Q: The target is UPF0758 protein Veis_1654, from Pseudomonadota.

Target sequence: MALKDLPADAQPREKLLARGPATLADAELLAILLRTGIMGKGVLQMAQELLDPPGVDAATGQPTGGFGGIAGLLHASAADLERIKGLGPAKRAELVAVLELARRALAQQLRECAVFDTPDAVKHYLQLQLAAKGHEVFAVLFLDNQNRLLAMEELFRGTLTQTSVYPREVVLHALHHRAAAVVLAHNHPSGSVQPSRADEALTQTLKSTLALVDVRVLDHVIVAPGQALSMAEMGLL

Starting minibinder: SRRFFIFQFDPNGRFVSVTFEDDGDDDDDDDDVLIRLILRALDFLERAKDDEERAAAASAVRFLARRYRRRRRR

Folding the sequences together gives this model.
Amino acid sequence: MALKDLPADAQPREKLLARGPATLADAELLAILLRTGIMGKGVLQMAQELLDPPGVDAATGQPTGGFGGIAGLLHASAADLERIKGLGPAKRAELVAVLELARRALAQQLRECAVFDTPDAVKHYLQLQLAAKGHEVFAVLFLDNQNRLLAMEELFRGTLTQTSVYPREVVLHALHHRAAAVVLAHNHPSGSVQPSRADEALTQTLKSTLALVDVRVLDHVIVAPGQALSMAEMGLL
Amino acid sequence: SRRFFIFQFDPNGRFVSVTFEDDGDDDDDDDDVLIRLILRALDFLERAKDDEERAAAASAVRFLARRYRRRRRR
């Protein structure tokens, strides 16, 4: 269905200009960015399908479906978008660029905020940075004594166990960045954010070790596509 | 005064002791030296065989980290 087939006041561009962007659904905003659909599928339907839940083809193990709303789509790489019919190189590049600008704007807002100690702000930042990765990554946010972000470092890549992350490496980076506090983070590409016993043990080990150098562990956040869990909110710190 | 820890090992590589030493020069430190000493003390903490060794290594880490932070504020 082409956008021109809608009444003028229902067309996404006209609706945005007349009533402002807040009145548009996520799919309508995406349709403006995509501009056109393909034969047999209008741009609005194409946009809605990007937002559909993700799936896996049981026969091939290949990804199917959408990306799980705007949160999931923000983490898609250009490579992840290649499977989407009608999304050629130009459309993929434009979409990735817009989403990258959105990630940067959110990261800048978090960096300028003096209060980077709410779980929701941290969760959003970490979803932008980690949820799109196809493998497990352990990362650390280093904060100053005003809870401003000094740096984010990816310190381990692979299946996370209690012995996967060396406390001395976290301490090294904390001293280098002159951090007063940290937020620990890792992603689960599988989609579950439930903390494992290994996650709890690693958190306690890092908390006690960093306390020796006067660095607080504020949280350990586990991210997956479309989800994040704060261990601090669960009482697990 | 400069303060530092000397870590001693037996021939089998086991931690024996840590000695605190004060050489009387407090203002010429290389940040890299203090960081290396902190990391060595953390390695000893990880290898500690009993609570006595663990406490000694933890004490060394705390002392060196506080010295490193005070130095950076001068």
């Amino acid at each position: 269905m082409a956008l021109k087939d809608l009444p003028a006041d229902a067309q996404p561009r006209e609706k945005l200009l007349a009533r402002g962007p807040a009145t548009l659904a996520d799919a309508e905003l995406l349709a403006i960015l995509l501009r056109t659909g393909i034969m047999g599928k209008g741009v609005l339907q194409m946009a809605q399908e990007l937002l559909d839940p993700p799936g896996v083809d049981a026969a091939t193990g290949q990804p199917t479906g959408g990306f799980g709303g705007i949160a999931g789509l923000l983490h898609a790489s250009a490579a992840d978008l290649e499977r989407i019919k009608g999304l050629g190189p130009a459309k993929r590049a434009e979409l990735v660029a817009v989403l990258e600008l959105a990630r940067r704007a959110l990261a800048q807002q978090l960096r300028e905020c003096a209060v980077f100690d709410t779980p929701d702000a941290v969760k959003h930042y970490l979803q932008l940075q980690l949820a799109a990765k196809g493998h497990e990554v352990f990362a650390v946010l280093f904060l100053d004594n005003q809870n401003r972000l000094l740096a984010m470092e990816e310190l381990f890549r692979g299946t996370l166990t209690q012995t996967s992350v060396y406390p001395r490496e976290v301490v090294l980076h904390a001293l280098h960045h002159r951090a007063a506090a940290v937020v620990l983070a890792h992603n689960h590409p599988s989609g579950s954010v439930q903390p494992s016993r290994a996650d709890e043990a690693l958190t306690q080990t890092l908390k006690s070790t960093l306390a020796l150098v006067d660095v607080r562990v504020l949280d350990h956040v586990i991210v997956a596509p479309g989800q994040a869990l704060s261990m601090a909110e669960m009482g697990l710190l | 005064s400069r303060r530092f820890f000397i870590f001693q090992f037996d021939p089998n590589g086991r931690f024996v002791s840590v000695t605190f030493e004060d050489d009387g020069d407090d203002d010429d430190d290389d940040d890299d030296v203090l960081i290396r000493l902190i990391l060595r003390a953390l390695d000893f903490l990880e290898r500690a065989k009993d609570d006595e060794e663990r406490a000694a290594a933890a004490s060394a880490v705390r002392f060196l980290a506080r010295r490193y932070r005070r130095r950076r504020r001068r």

A: All structures and binding effects here are computed, and only experiments could confirm them.

Q: What does R62Q+A65E do to the binder?

A: Predicted affinity decreases. In the binder's second helix, R62 rests against target L212 and A65 against target V213. The mutant has no reliable docked position, possibly because glutamate puts a charge where a small nonpolar side chain met a hydrophobic surface. The starting design remains the current lead.

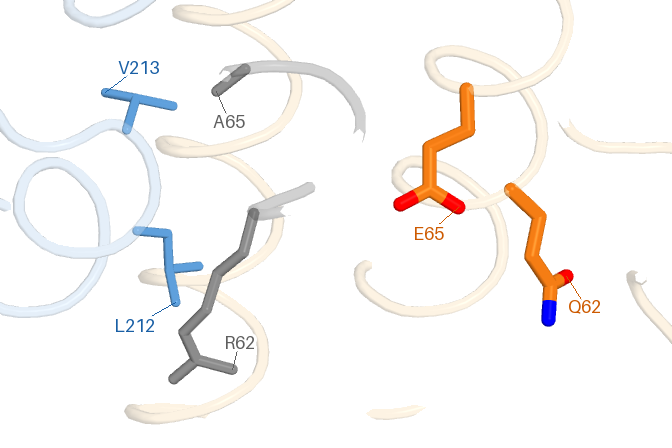
R62Q+A65E is overlaid on the earlier pose near target L212 and V213, with old side chains gray, new ones orange and target residues blue. Throughout, dashed lines are the polar contacts of just the one model drawn; only those that persist from model to model count as bonds in the text.

Q: What about R69I+R72K?

A: The pair is predicted to diminish binding. Binder R69, also in the second helix, hydrogen-bonds to the backbone of target A179 and V213, while R72 lies against target R178 despite their like charges. Isoleucine's side chain cannot make hydrogen bonds, which may help explain why the mutant's placement becomes uncertain.

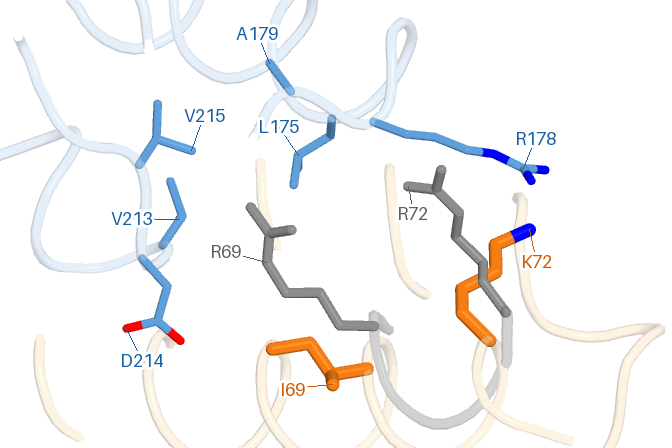
R69I+R72K is laid onto the earlier pose beside target R178, A179 and V213.

Q: And A65Q+R66Q+R69K?

A: Predicted affinity falls, with no dependable binding arrangement. Glutamine adds polar bulk where binder A65 meets target V213, while R66 only grazed target D214. Lysine keeps the charge at 69 but may not reproduce arginine's hydrogen bonds to the target backbone. Any of the three could contribute.

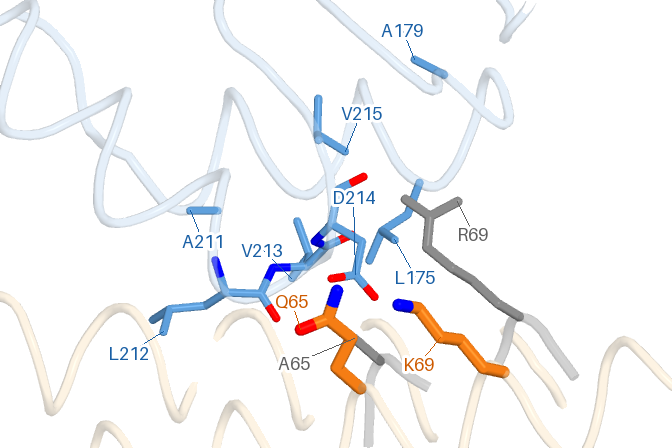
R69K and A65Q are superimposed on the earlier pose near target A179, V213 and D214.

Q: How does V61L+Y68A fare?

A: It is expected to diminish binding. Binder V61 sits against target L212, and Y68 covers target L175. Leucine may crowd the first contact, and alanine is probably too short for the second, though the mutant docks too uncertainly to tell.

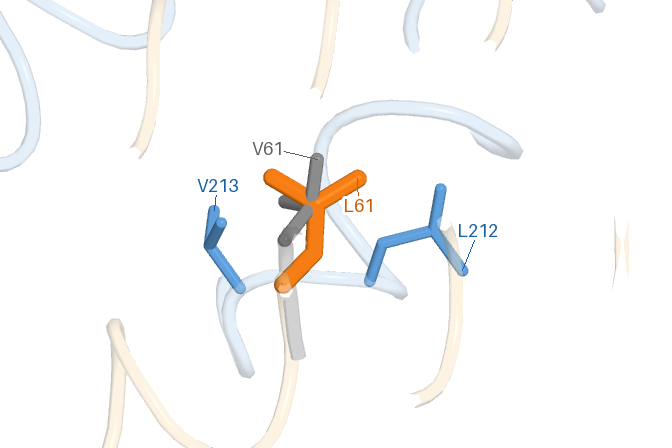
V61L is shown with target L212 and V213.

Q: What happens with Y68T+R69F?

A: Predicted affinity decreases, and no clear pose emerges. Threonine offers target L175 much less surface than tyrosine does, and phenylalanine cannot donate R69's hydrogen bonds to target A179 and V213. Either loss could loosen the second helix.

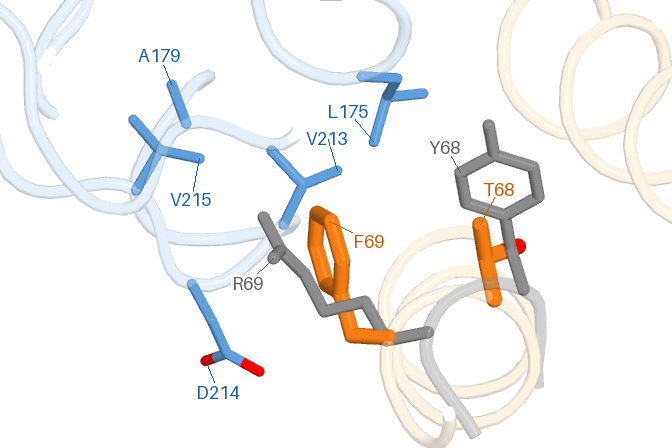
Y68T+R69F appears beside target L175, A179 and V213.

Q: What is the effect of D32E+F44Y?

A: This mutant is predicted to boost binding and becomes the current lead. Neither original residue, both in the first helix, touches the target consistently. E32 now hydrogen-bonds to target H176, plausibly thanks to its extra methylene, while Y44 still makes no lasting contact.

Elsewhere, binder D31 gains a salt bridge with target R178, and I35 settles against target L175 and H176. Binder L42 loses contact with target R168, and A58 with target L212. The interface shifts in several places, so neither edit can take sole credit.

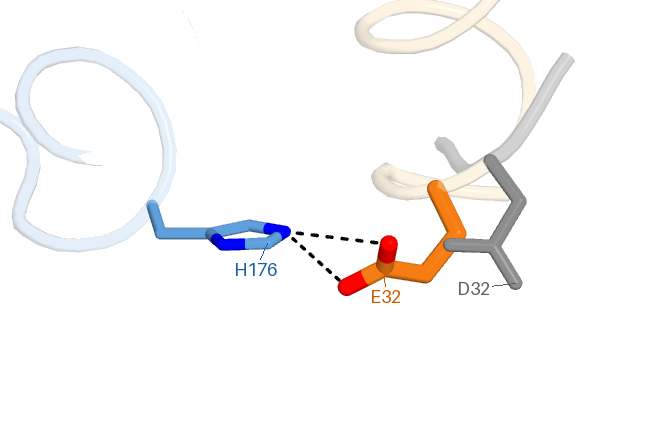
D32E is shown next to target H176.

Q: What does R69T+R73E do from there?

A: It lowers predicted affinity. In the current lead, binder R69 bonds to the backbone of target A179 and V213, and R73 lies along target R178 and bonds to its backbone. Neither replacement holds a contact, and binder Y68 also stops packing against R178. Glutamate might seem a natural partner for that arginine, but no salt bridge forms.

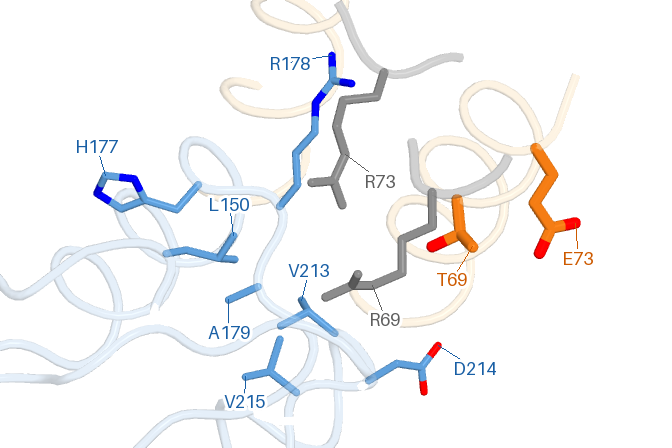
R69T+R73E is drawn with target R178, A179 and V213.

Q: How about L42T+V61M+R69M?

A: Predicted affinity decreases sharply, and the binder has no well-defined placement. Threonine makes position 42 smaller and more polar where it met target V171. Methionine lengthens position 61 against target L212 and removes R69's side-chain hydrogen bonding. With both helices altered, the cause cannot be singled out.

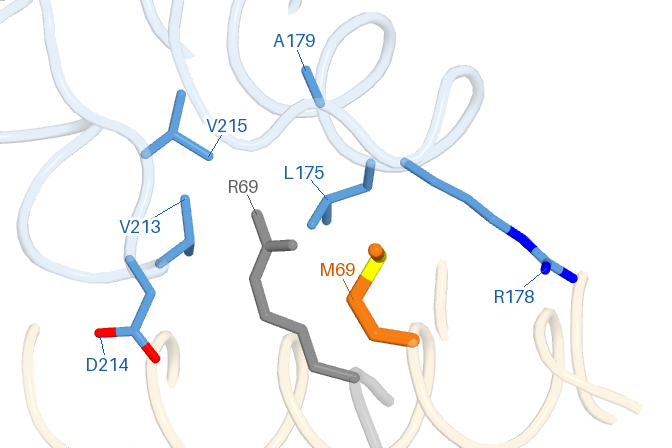
R69M is shown near target A179, V213 and D214.

Q: And I35A+D43A?

A: These edits are predicted to diminish binding greatly. In the first helix, I35 nestles against target L175 and H176, and D43 forms a salt bridge with target R168. The alanines remove both nonpolar bulk and a charge pair, which may be why no convincing complex forms.

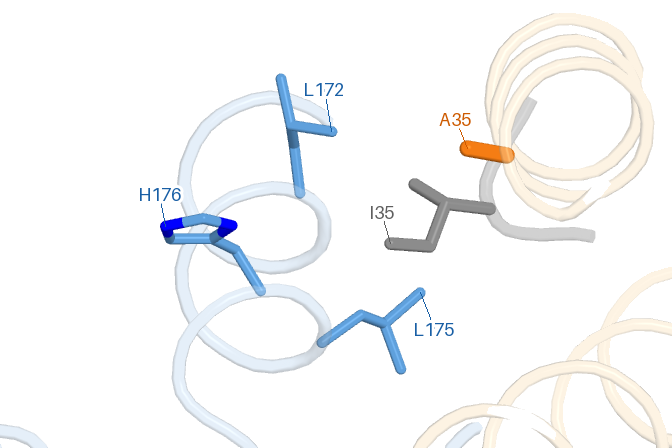
I35A is pictured with target L172, L175 and H176.

Q: What comes of E46L+R71V?

A: Predicted affinity drops steeply, and the docking becomes unreliable. The contacts do not explain this well: binder E46 has no persistent partner in the current lead, and R71 merely sits near the like-charged target R178. Replacing two charged residues with hydrophobic ones might disturb the binder itself.

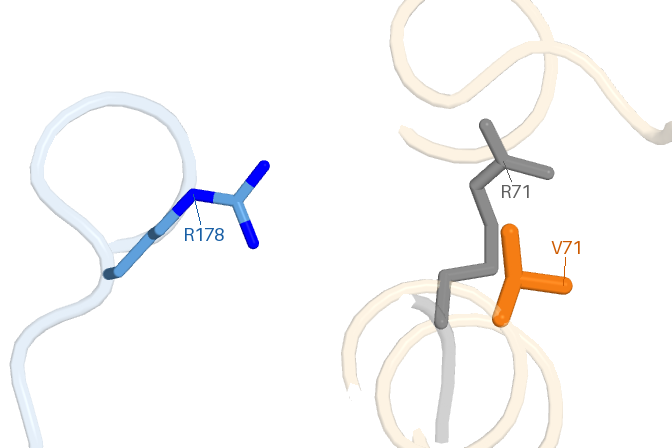
R71V is shown beside target R178.

Q: What about L37A+Y68L?

A: Predicted affinity increases, making this the current lead. Position 37, in the first helix, stays clear of the target before and after. Binder Y68 had packed against target L175 and R178 and hydrogen-bonded with both; leucine keeps just the L175 packing, a reasonable hydrophobic match.

Binder R72 picks up a hydrogen bond to L175's backbone, and R71 moves away from R178, perhaps easing repulsion. Meanwhile, binder I35 loses contact with target H176, and R69 loses its bond to target V213. An indirect contribution from L37A remains possible.

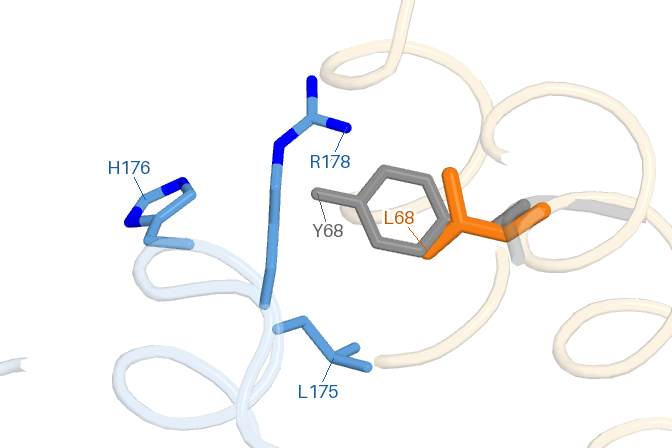
Y68L is drawn with target L175, H176 and R178.

Q: How does I35W+R62I turn out?

A: A large decrease in affinity is predicted, with no trustworthy pose. Tryptophan may be too bulky for I35's place against target L175; since the mutant with alanine there also suffered, a medium size may fit best. However, R62I simultaneously replaces the long side chain lying on target L212 with a shorter, branched one.

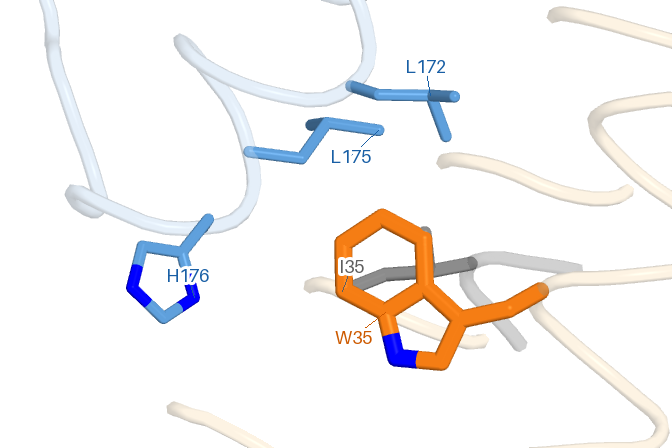
I35W appears with target L172, L175 and H176.

Q: And D31E+L68M?

A: The mutant is predicted to diminish binding. Binder E31 preserves the salt bridge to target R178, but M68 fails to hold leucine's contact with target L175. Binder A58 regains contact with target L212, apparently without compensating. The flexible methionine is the likelier cause, though it is not tested alone.

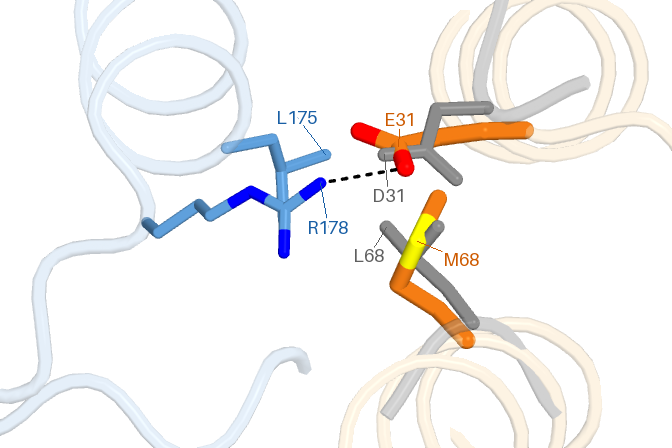
D31E+L68M is shown with target L175 and R178.

Q: What does A58I+R62Y do?

A: Predicted affinity decreases substantially. Binder I58 only brushes target L212, as alanine did, and Y62 lies against L212, as arginine did. Binder I35 even recovers its contact with target H176, so the contacts leave this loss unexplained.

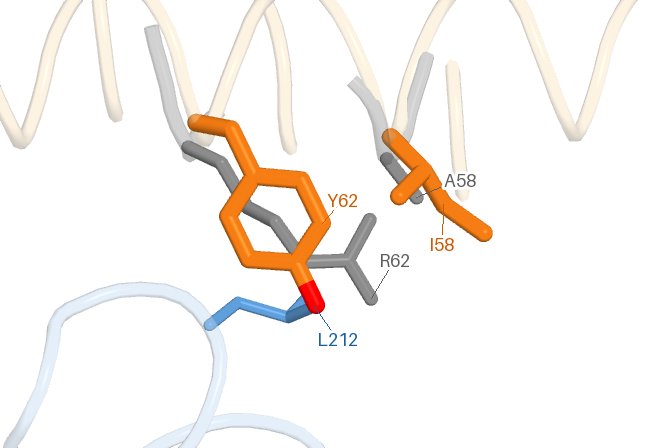
A58I+R62Y is pictured beside target L212.

Q: What about L39D+L42Y+R62S?

A: It is expected to diminish binding severely, and its position on the target is unresolved. Binder L39 had packed against target R168 and L172, L42 against V171, and R62 against L212. Aspartate brings charge to a largely nonpolar contact, tyrosine may crowd V171, and serine probably cannot reach L212.

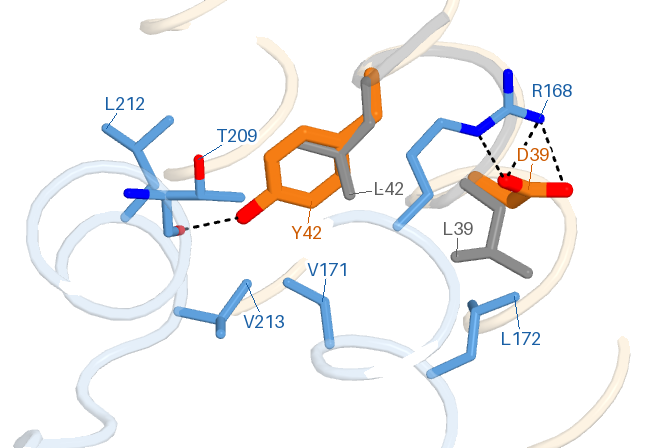
L39D and L42Y are shown among target R168, V171 and L172.

Q: How does R62I+R69E fare?

A: Predicted affinity plunges, leaving no credible docked arrangement. In the current lead, binder R69 rests on target D214 and forms a salt bridge with it, so glutamate would turn attraction into repulsion. R62I also alters the packing on target L212 and may share responsibility.

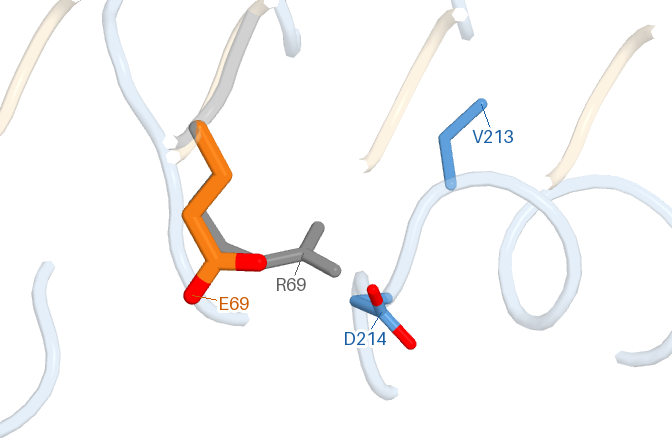
R69E is placed on the earlier pose near target V213 and D214.

Q: And F20P+D43G+R73A?

A: The combination is predicted to boost binding and becomes the current lead. Position 20, in the binder's second strand, and position 73, in its second helix, have no stable target contact before or after. G43 gives up aspartate's salt bridge and hardly reaches target R168.

Instead, binder E46 pairs with R168 and L42 packs against it again, perhaps because glycine leaves room. Binder R47 comes near that like charge, and E32 loses its bond to target H176. The three edits cannot be credited separately, but D43 is evidently dispensable here, which casts more suspicion on I35A in the earlier double-alanine mutant.

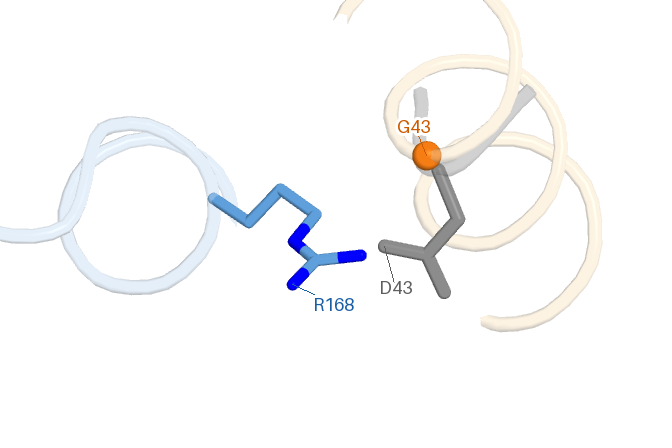
D43G is shown next to target R168.

Q: Which design is best overall?

A: That last mutant, carrying F20P+D32E+L37A+D43G+F44Y+Y68L+R73A. Its predicted affinity is far higher than the starting design's, and its interface is modelled with confidence.

Final sequence: SRRFFIFQFDPNGRFVSVTPEDDGDDDDDDDEVLIRAILRALGYLERAKDDEERAAAASAVRFLARRLRRRRAR

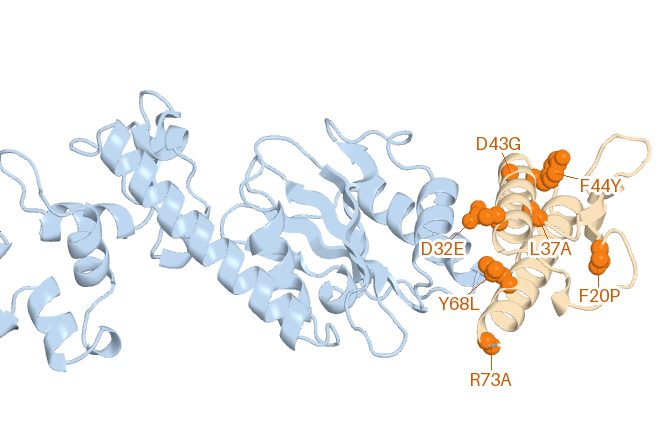
The final complex shows the target in pale blue and the binder in pale orange, with side chains that differ from the start as orange spheres.

Q: What does this target want from a binder?

A: The predictions favor two helices covering its hydrophobic patch with modestly sized aliphatic side chains. Binder I35, I38 and L68 meet target L175; L39 and L42 cover target L172, V171 and R168; and V61 and A65 meet target L212 and V213. The long nonpolar stem of binder R62 probably also suits L212.

Around that patch, they favor complementary charges: an acid at binder 31 for target R178, an acid at 46 or 43 for target R168, and arginine at 69 for target D214 or the nearby backbone. Binder R72 adds a hydrogen bond to the backbone of target L175.

They argue against replacing R62 or R69, since every mutant that does so loses predicted affinity. Charged or polar residues at 39, 42 and 65, big size changes at 35, and alanine, threonine or methionine at 68 also look unfavorable. Because the edits always come in groups, these single-position preferences remain inferences.